The target is a barstar (barnase inhibitor) domain-containing protein from Bacillales, and the sequence here may be one domain of it. The site consists mostly of loops, with a few strand residues alongside, and the binder is an antibody Fv.

Target sequence: MKRRSCKAIIEWDKDPSLFPVNEWLRDIVVNFGKIENNRFYGDTWTVLVKVNKLIDDAWNTEADVAFIVDEAPWHLLEAGFSFNLWAGRDIATVRIL

Starting design: VH: QVQLQESGPGLVKPSETLSLTCTVSGFDIRKAAIHWVRQAPGKGLEWLGVIDGEGSTKYNTPFTSRLTISVDTSKNQFSLKLSSVTAADTAVYYCARTSGYAIEHWGQGTLVTVSS VL: EIVLTQSPDFQSVTPKEKVTITCRASQSVENLLHWYQQKPDQSPKLLIKHATTLVSGIPSRFSGSGSGTDFTLTINSLEAEDAATYYCQQSDSFPLTFGQGTKLEIK

This is the structural model for those sequences.
Amino acid sequence: MKRRSCKAIIEWDKDPSLFPVNEWLRDIVVNFGKIENNRFYGDTWTVLVKVNKLIDDAWNTEADVAFIVDEAPWHLLEAGFSFNLWAGRDIATVRIL
Amino acid sequence: QVQLQESGPGLVKPSETLSLTCTVSGFDIRKAAIHWVRQAPGKGLEWLGVIDGEGSTKYNTPFTSRLTISVDTSKNQFSLKLSSVTAADTAVYYCARTSGYAIEHWGQGTLVTVSS
Amino acid sequence: EIVLTQSPDFQSVTPKEKVTITCRASQSVENLLHWYQQKPDQSPKLLIKHATTLVSGIPSRFSGSGSGTDFTLTINSLEAEDAATYYCQQSDSFPLTFGQGTKLEIK
């Protein structure tokens, strides 16, 4: 069964230059609960992010986003939904298209 | 004002380790990516690697065994170490900051000569 | 690794003439192709980013075009201060790579 993905806009809070275009990034976590003192409280999920292109001179990119596992909250990935990407800190905001 | 300044010894003996420092200001180092690029005398530009302010790195393939790039955010400094140098490592070394996938701000460069 | 091949390697040109420099990538780099100017004993200076976007403060006589594999830097009316070496560079894939350079001299 093919793993599905959703189109998104990612607003990065760091220079995305280390994230190659058209390559899936694997070490990013989404926390739909909250993070305090670098500890996760609530549900956390690993996401795959593939940057497709830079939209503007700021740090905004088009991307594909996917969860790794079937039991992830795929039903939340609908147009208008927003969440943060975590990799040691919040590094981006995702908005599903 | 974004500023980057390379510093290092200028002369290094063969087989020793070349060490350089890039001191930066004018931007949030934790959010930035810094590249190291070198240029042998009379030659073109050669990308060595990149590091972000959280220490994640990518290196050019020929250098993976000899090159270490690191960051010390408390000192606003990035460092490059290249081990086991030869005359082929003689070059001007640049540190540079990207903005949106383009390398926009460059240091002035520092010449390192590898000579007996 | 993506190889960038520039043409020509060298060009001697008269002021006020139009100059074109090409860069060909060994595979698509989409729009992640950038152009730099380097004068003797100076650091590279970014001119054009993302194939076509003129960097703030760069004279409008400079322009970039192309996408995918074929790119062009154009200087529409060459000035004496444009004598330099020009490099293309791709940021689509690691390792990042530069073209071999194109040296422009003034006749």
């Amino acid at each position: 069964m093919k793993r599905r993905s959703c189109k998104a806009i990612i607003e990065w809070d760091k220079d995305p230059s280390l994230f190659p275009v058209n390559e899936w990034l694997r070490d990013i976590v989404v926390n739909f609960g909250k993070i305090e003192n670098n500890r996760f409280y609530g549900d956390t999920w690993t996401v795959l992010v593939k940057v497709n292109k830079l939209i503007d001179d700021a740090w905004n990119t088009e991307a594909d986003v996917a969860f790794i596992v079937d039991e992830a909250p795929w039903h939340l990935l609908e147009a208008g939904f927003s969440f943060n990407l975590w990799a040691g800190r919040d590094i981006a905001t995702v908005r599903i298209l | 004002q974004v500023q980057l300044q390379e510093s290092g010894p200028g002369l290094v003996k063969p087989s020793e380790t070349l060490s350089l420092t890039c001191t930066v200001s004018g931007f949030d180092i934790r959010k930035a990516a810094i590249h190291w690029v070198r240029q042998a005398p009379g030659k073109g530009l050669e990308w060595l690697g990149v590091i972000d302010g959280e220490g994640s790195t990518k290196y050019n393939t020929p250098f993976t065994s000899r090159l270490t790039i690191s960051v010390d955010t408390s000192k606003n400094q990035f460092s490059l170490k290249l081990s086991s140098v030869t005359a082929a490592d003689t070059a001007v070394y640049y540190c540079a900051r990207t903005s949106g996938y383009a390398i926009e701000h460059w240091g002035q460069g520092t010449l390192v000569t590898v000579s007996s | 690794e993506i190889v960038l091949t520039q043409s020509p390697d060298f060009q001697s040109v008269t002021p006020k003439e139009k100059v074109t420099i090409t860069c060909r990538a060994s595979q698509s780099v989409e729009n992640l192709l950038h152009w730099y100017q380097q004068k003797p004993d100076q650091s590279p200076k970014l001119l054009i980013k993302h194939a076509t976007t003129l960097v703030s403060g760069i004279p409008s006589r400079f322009s970039g075009s192309g996408s995918g594999t074929d790119f062009t830097l154009t200087i529409n009316s060459l000035e004496a201060e444009d004598a330099a070496t020009y490099y293309c560079q791709q940021s689509d894939s690691f390792p990042l790579t530069f073209g071999q350079g194109t040296k422009l001299e003034i006749k």

Numbering runs sequentially along each chain. The site centers on target loop residues D13 to N22 and includes target L54, D57, W59 and R89. Every structure and every effect on binding below is computed rather than measured. Each design is compared with the baseline, the best design so far.

Problem: Heavy-chain T98, in CDR-H3, hydrogen-bonds to target D15 and S17 and rests against the serine. Can I order T98G without worrying about losing binding?

Solution: Yes, binding is predicted to improve, and T98G joins the baseline. The glycine only grazes target D15, but the backbones of heavy-chain S99 and G100 gain hydrogen bonds to that aspartate. Removing the side chain probably lets the loop settle into a better fit.

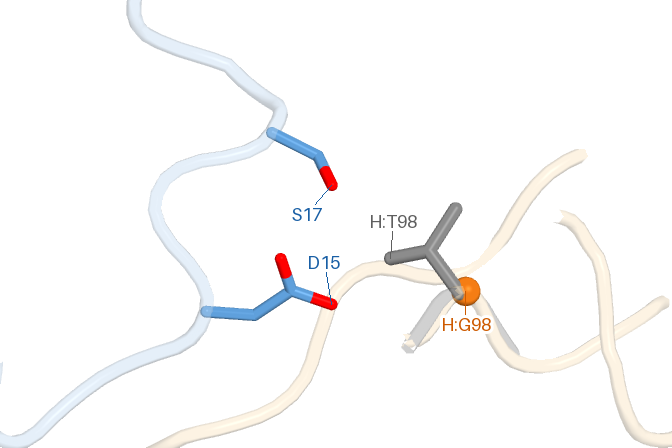
Heavy-chain T98G, with the old side chain in gray, the new residue in orange, and target D15 and S17 in blue. In every panel, a dashed line is a polar contact in that particular model; the description keeps to bonds found in a majority of the models.

Problem: Heavy-chain A33, in CDR-H1, lies against target D15, which heavy-chain G98 just reaches. Should A33R and G98L go into the affinity-maturation round?

Solution: No; together they greatly undermine predicted binding. The complex has no reliable modelled arrangement. Two larger side chains may crowd target D15, though neither substitution can be blamed alone.

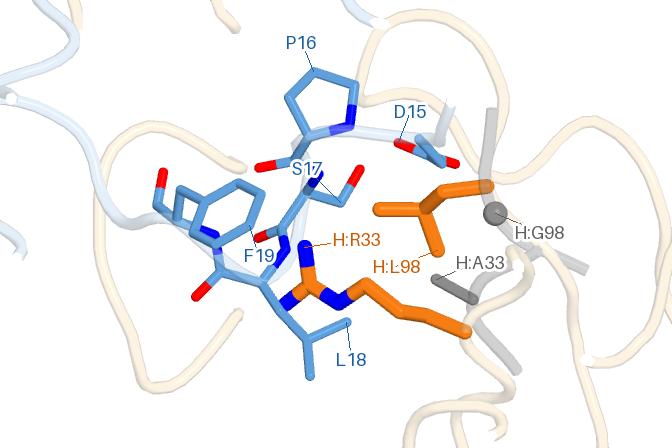
Heavy-chain A33R and G98L, overlaid on the baseline pose, with target D15 through F19.

Problem: Heavy-chain E104, in CDR-H3, has no consistent contact with the target. Could E104D weaken the interaction?

Solution: Unlikely; predicted binding stays similar, and the baseline keeps E104. Aspartate makes no lasting contact either, so shortening this acidic side chain seems to matter little.

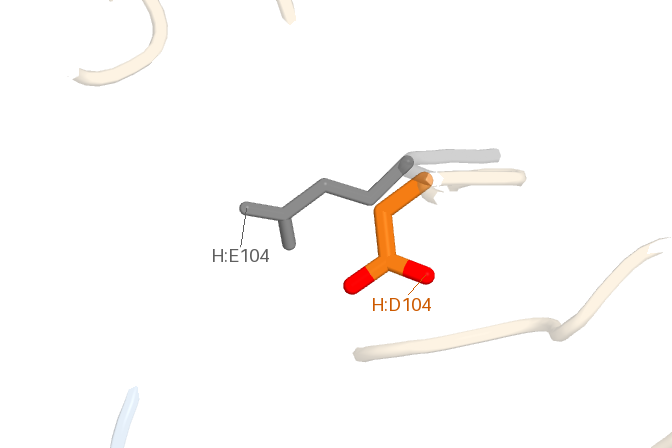
Heavy-chain E104D, with no target residue near enough to draw.

Problem: Heavy-chain Y101, in CDR-H3, hydrogen-bonds to the backbone of target P16 and F19 and nestles against target P16, S17, V21 and L54. Its own backbone bonds to target S17. Does Y101F weaken or strengthen binding?

Solution: It sharply weakens predicted binding, and the antibody cannot be placed with confidence. Phenylalanine keeps the ring but lacks the hydroxyl, which suggests that the hydroxyl's bonds to the target backbone anchor this residue.

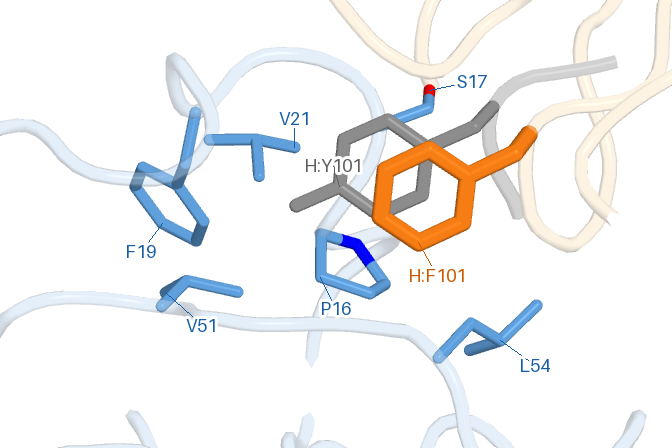
Heavy-chain Y101F among target P16, S17, F19, V21 and L54.

Problem: Heavy-chain G100, in CDR-H3, bonds through its backbone to target D15, while light-chain E30, in CDR-L1, brushes target N22 and N52. Can I order heavy-chain G100R with light-chain E30S without risking binding?

Solution: No, binding is expected to drop steeply. No dependable pose emerges, so contacts cannot explain the loss. Both substitutions make the antibody more positive, which may suit this site poorly, but their effects are not separated.

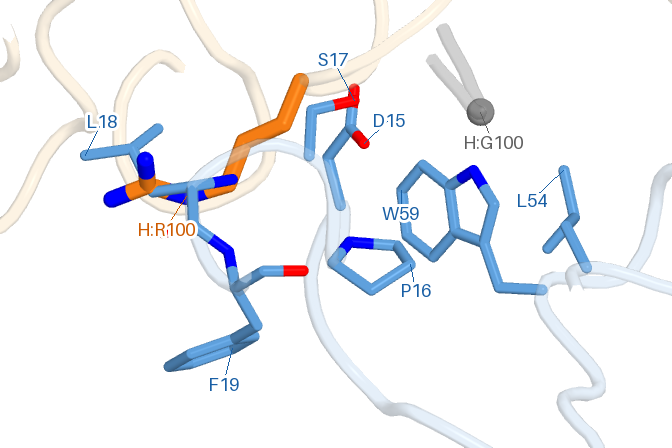
Heavy-chain G100R, overlaid on the baseline pose, with target D15 through F19, L54 and W59.

Problem: Light-chain F94, in CDR-L3, sits against target L18 and P20. Should F94V go into the affinity-maturation round?

Solution: No; it is predicted to undermine binding. The new contacts are uncertain, but valine is probably too short to cover the nonpolar patch that the aromatic ring spans.

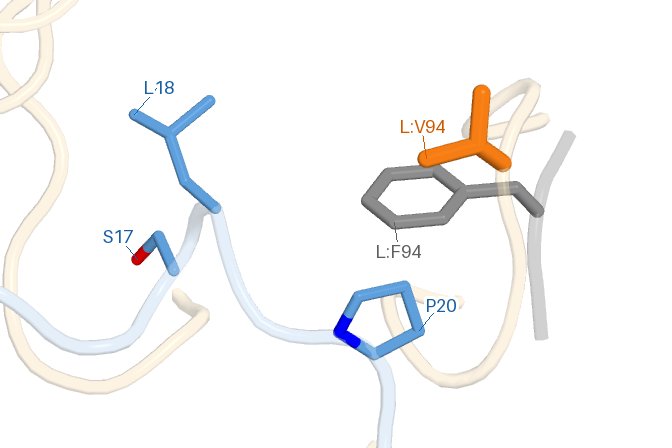
Light-chain F94V beside target S17, L18 and P20.

Problem: Heavy-chain E54, in CDR-H2, forms salt bridges with target K14 and R89, and light-chain D92, in CDR-L3, skims target V21. Could heavy-chain E54D with light-chain D92N weaken the interaction?

Solution: Unlikely; the pair is predicted to strengthen it, and both enter the baseline. Heavy-chain D54 keeps both salt bridges, while light-chain N92 lightly touches target P20, V21 and N22. A shorter acid may hold the bridges with less flexibility, and a neutral amide may sit better near nonpolar residues. Either substitution, or both, could account for the gain.

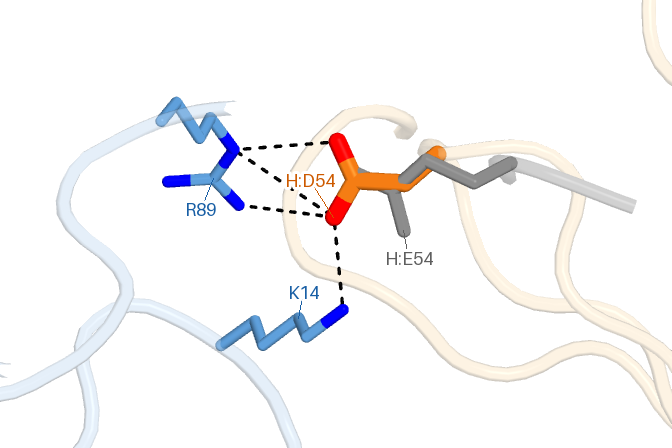
Heavy-chain E54D with target K14 and R89.

Problem: Heavy-chain D52, in CDR-H2, makes a salt bridge with target K14 and leans on target L18. Does D52Q weaken or strengthen binding?

Solution: It greatly weakens modelled binding, leaving no trustworthy pose. Glutamine is longer and uncharged, so it gives up the salt bridge and may also fit poorly beside target L18.

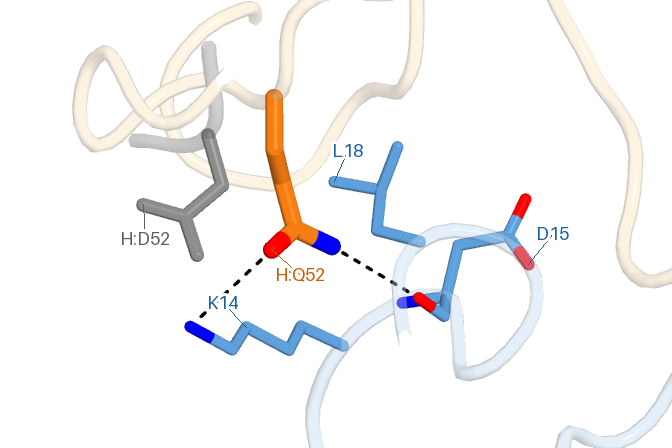
Heavy-chain D52Q near target K14, D15 and L18.

Problem: Heavy-chain S99, in CDR-H3, has a backbone hydrogen bond to target D15, and light-chain K49, in the framework, forms a salt bridge with target D57. Can I order heavy-chain S99M with light-chain K49L and expect to keep binding?

Solution: No, predicted binding falls a long way, and the docking is uncertain. Leucine cannot replace the charge pair, and methionine may be awkward in the loop, but the share of each is unknown.

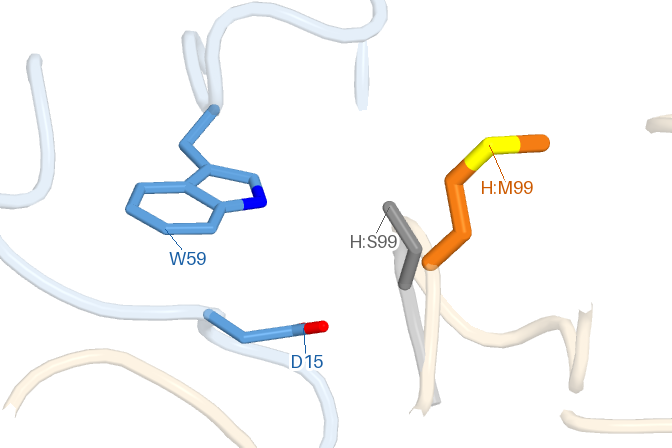
Heavy-chain S99M with target D15 and W59.

Problem: Heavy-chain G100 meets the target through its backbone bond to target D15. Should G100K go into the affinity-maturation round?

Solution: No; it severely undermines computed binding. Without a credible pose, the cause is unclear. Lysine could in principle keep the backbone bond, so its long, positively charged side chain may be the difficulty.

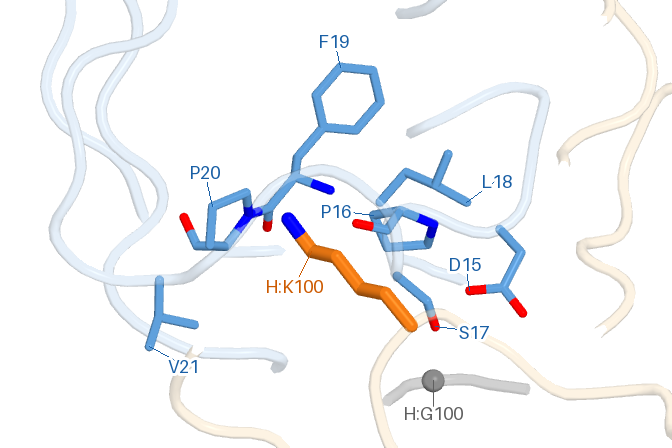
Heavy-chain G100K, overlaid on the baseline pose, with target D15 through V21.

Problem: Heavy-chain D54 pairs with the positive charges of target K14 and R89. Could D54L weaken the interaction?

Solution: Yes, it is expected to weaken it greatly. The new contacts cannot be assigned, but leucine can form neither salt bridge. Since both glutamate and aspartate make them, negative charge appears to be the main requirement here.

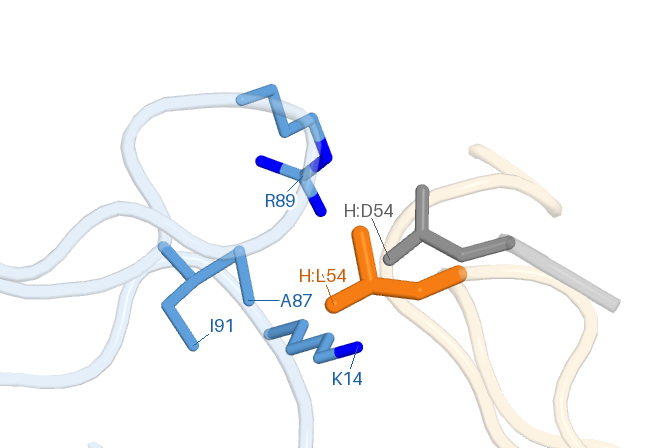
Heavy-chain D54L, overlaid on the baseline pose, with target K14, A87, R89 and I91.

Problem: Heavy-chain G100 offers the target no side chain, only its backbone bond to target D15. Does G100Y weaken or strengthen binding?

Solution: Neither; predicted binding is about steady, and the baseline keeps glycine. Tyrosine preserves the backbone bond, lies against target P16, L54, D56, D57, W59 and T61, and hydrogen-bonds to the backbone of target D56 and N60. Light-chain L32 and H50 gain contact with target L54, while heavy-chain A33 loses target D15.

The contacts do not explain why so much added surface brings no gain. A large residue evidently can fit, however, so size alone is unlikely to explain the lysine result.

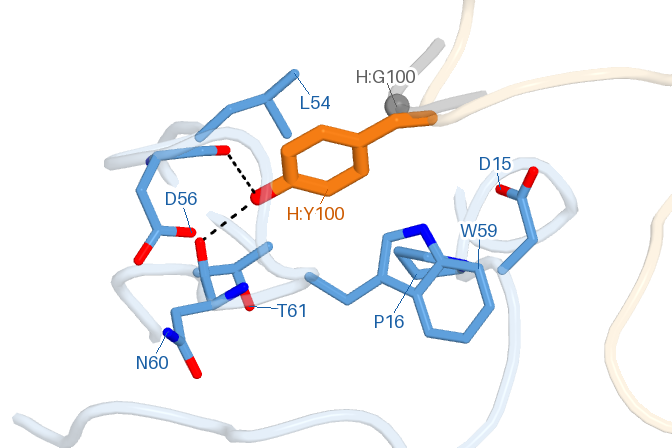
Heavy-chain G100Y among target D15, P16, L54, D56, W59, N60 and T61.

Problem: Heavy-chain V50, in CDR-H2, rests on target L18. Can I order V50F without worrying about losing binding?

Solution: No, binding is predicted to drop. Phenylalanine reaches target S17 as well as L18, and that leucine gains contact with heavy-chain S56 while losing heavy-chain D52. The larger ring probably pushes it out of a snug fit.

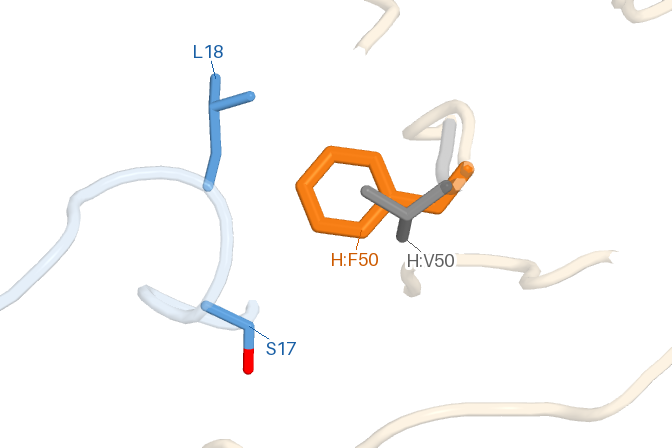
Heavy-chain V50F beside target S17 and L18.

Problem: Light-chain N92 makes glancing contact with target P20, V21 and N22. Should N92T go into the affinity-maturation round?

Solution: Optional; modelled binding seems largely unaffected, and the baseline keeps asparagine. Threonine sits more firmly against target V21, perhaps trading several light contacts for a closer one of similar worth.

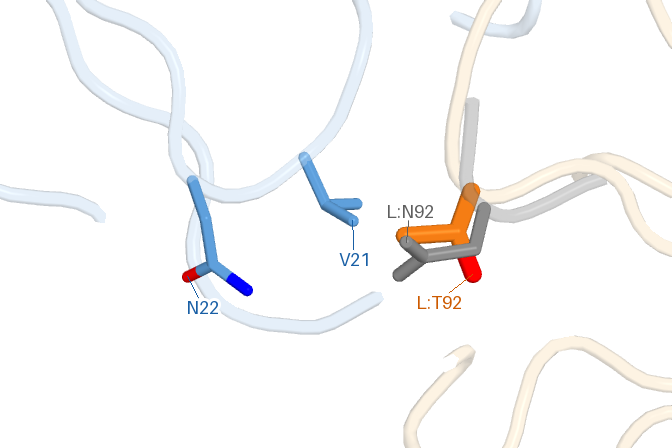
Light-chain N92T with target V21 and N22.

Problem: Heavy-chain S99 hydrogen-bonds to target D15 through its backbone. Could S99N weaken the interaction?

Solution: Unlikely; it is predicted to strengthen it, and S99N joins the baseline. Asparagine keeps the backbone bond and adds a hydrogen bond to target W59. Its amide probably reaches a partner that serine is too short to engage.

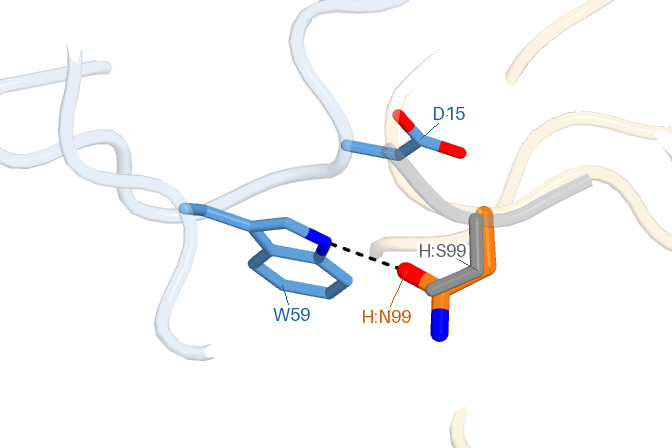
Heavy-chain S99N with target D15 and W59.

Problem: Heavy-chain K31, in CDR-H1, lies along target D13, K14 and W59, forms a salt bridge with that aspartate, and bonds backbone to backbone with target D15. Does K31M weaken or strengthen binding?

Solution: It weakens predicted binding by a wide margin, and no convincing pose remains. Methionine has similar reach but no charge, which points to the salt bridge with target D13 as the important loss.

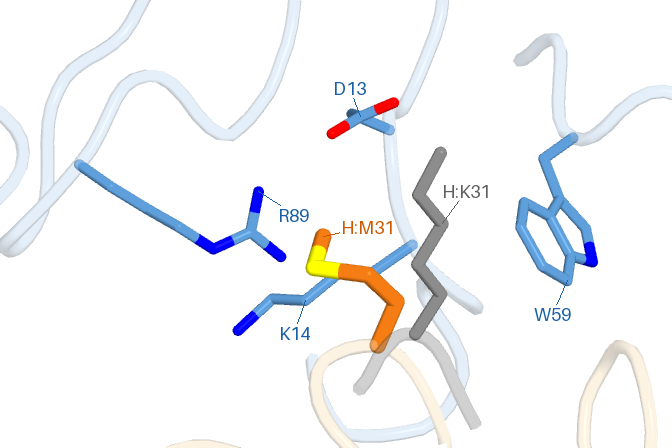
Heavy-chain K31M, overlaid on the baseline pose, with target D13, K14, W59 and R89.

The best design overall carries heavy-chain E54D, T98G and S99N with light-chain D92N. Its predicted binding is far better than that of the starting design, and its interface is modelled with moderate confidence.

Final design: VH: QVQLQESGPGLVKPSETLSLTCTVSGFDIRKAAIHWVRQAPGKGLEWLGVIDGDGSTKYNTPFTSRLTISVDTSKNQFSLKLSSVTAADTAVYYCARGNGYAIEHWGQGTLVTVSS VL: EIVLTQSPDFQSVTPKEKVTITCRASQSVENLLHWYQQKPDQSPKLLIKHATTLVSGIPSRFSGSGSGTDFTLTINSLEAEDAATYYCQQSNSFPLTFGQGTKLEIK

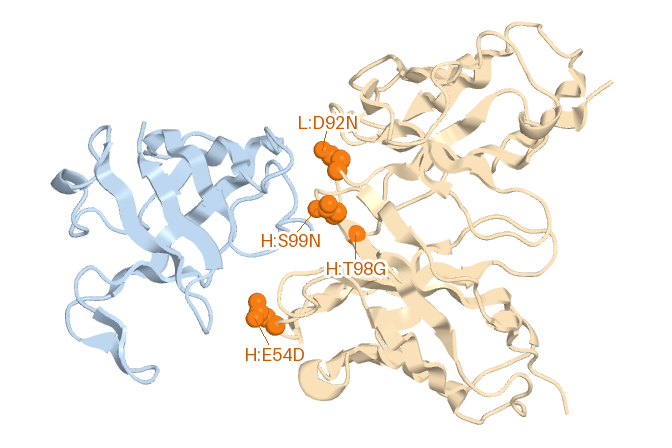
The whole final complex, with the target in pale blue, the binder in pale orange, and side chains that differ from the start as orange spheres.

The predictions favor a binder that matches this target's charges: a positive side chain at heavy-chain 31 for target D13, and acids at heavy-chain 52 and 54 for target K14, with the latter also reaching target R89. Light-chain K49 pairs with target D57, though its contribution is not tested alone.

In CDR-H3, they favor glycine at heavy-chain 98, asparagine at 99 and tyrosine at 101, which together support hydrogen bonds to the central target loop and target W59. Heavy-chain 100 accepts glycine or tyrosine. Around target L18, the preferred fit is a compact valine at heavy-chain 50 and an aromatic ring at light-chain 94. Light-chain 92 and heavy-chain 104 tolerate modest changes.

The predictions argue against neutralizing the heavy-chain salt bridges, removing the hydroxyl of heavy-chain Y101, placing a positive side chain at heavy-chain 100, enlarging heavy-chain 50, enlarging heavy-chain 33 and 98 together, or shrinking light-chain F94.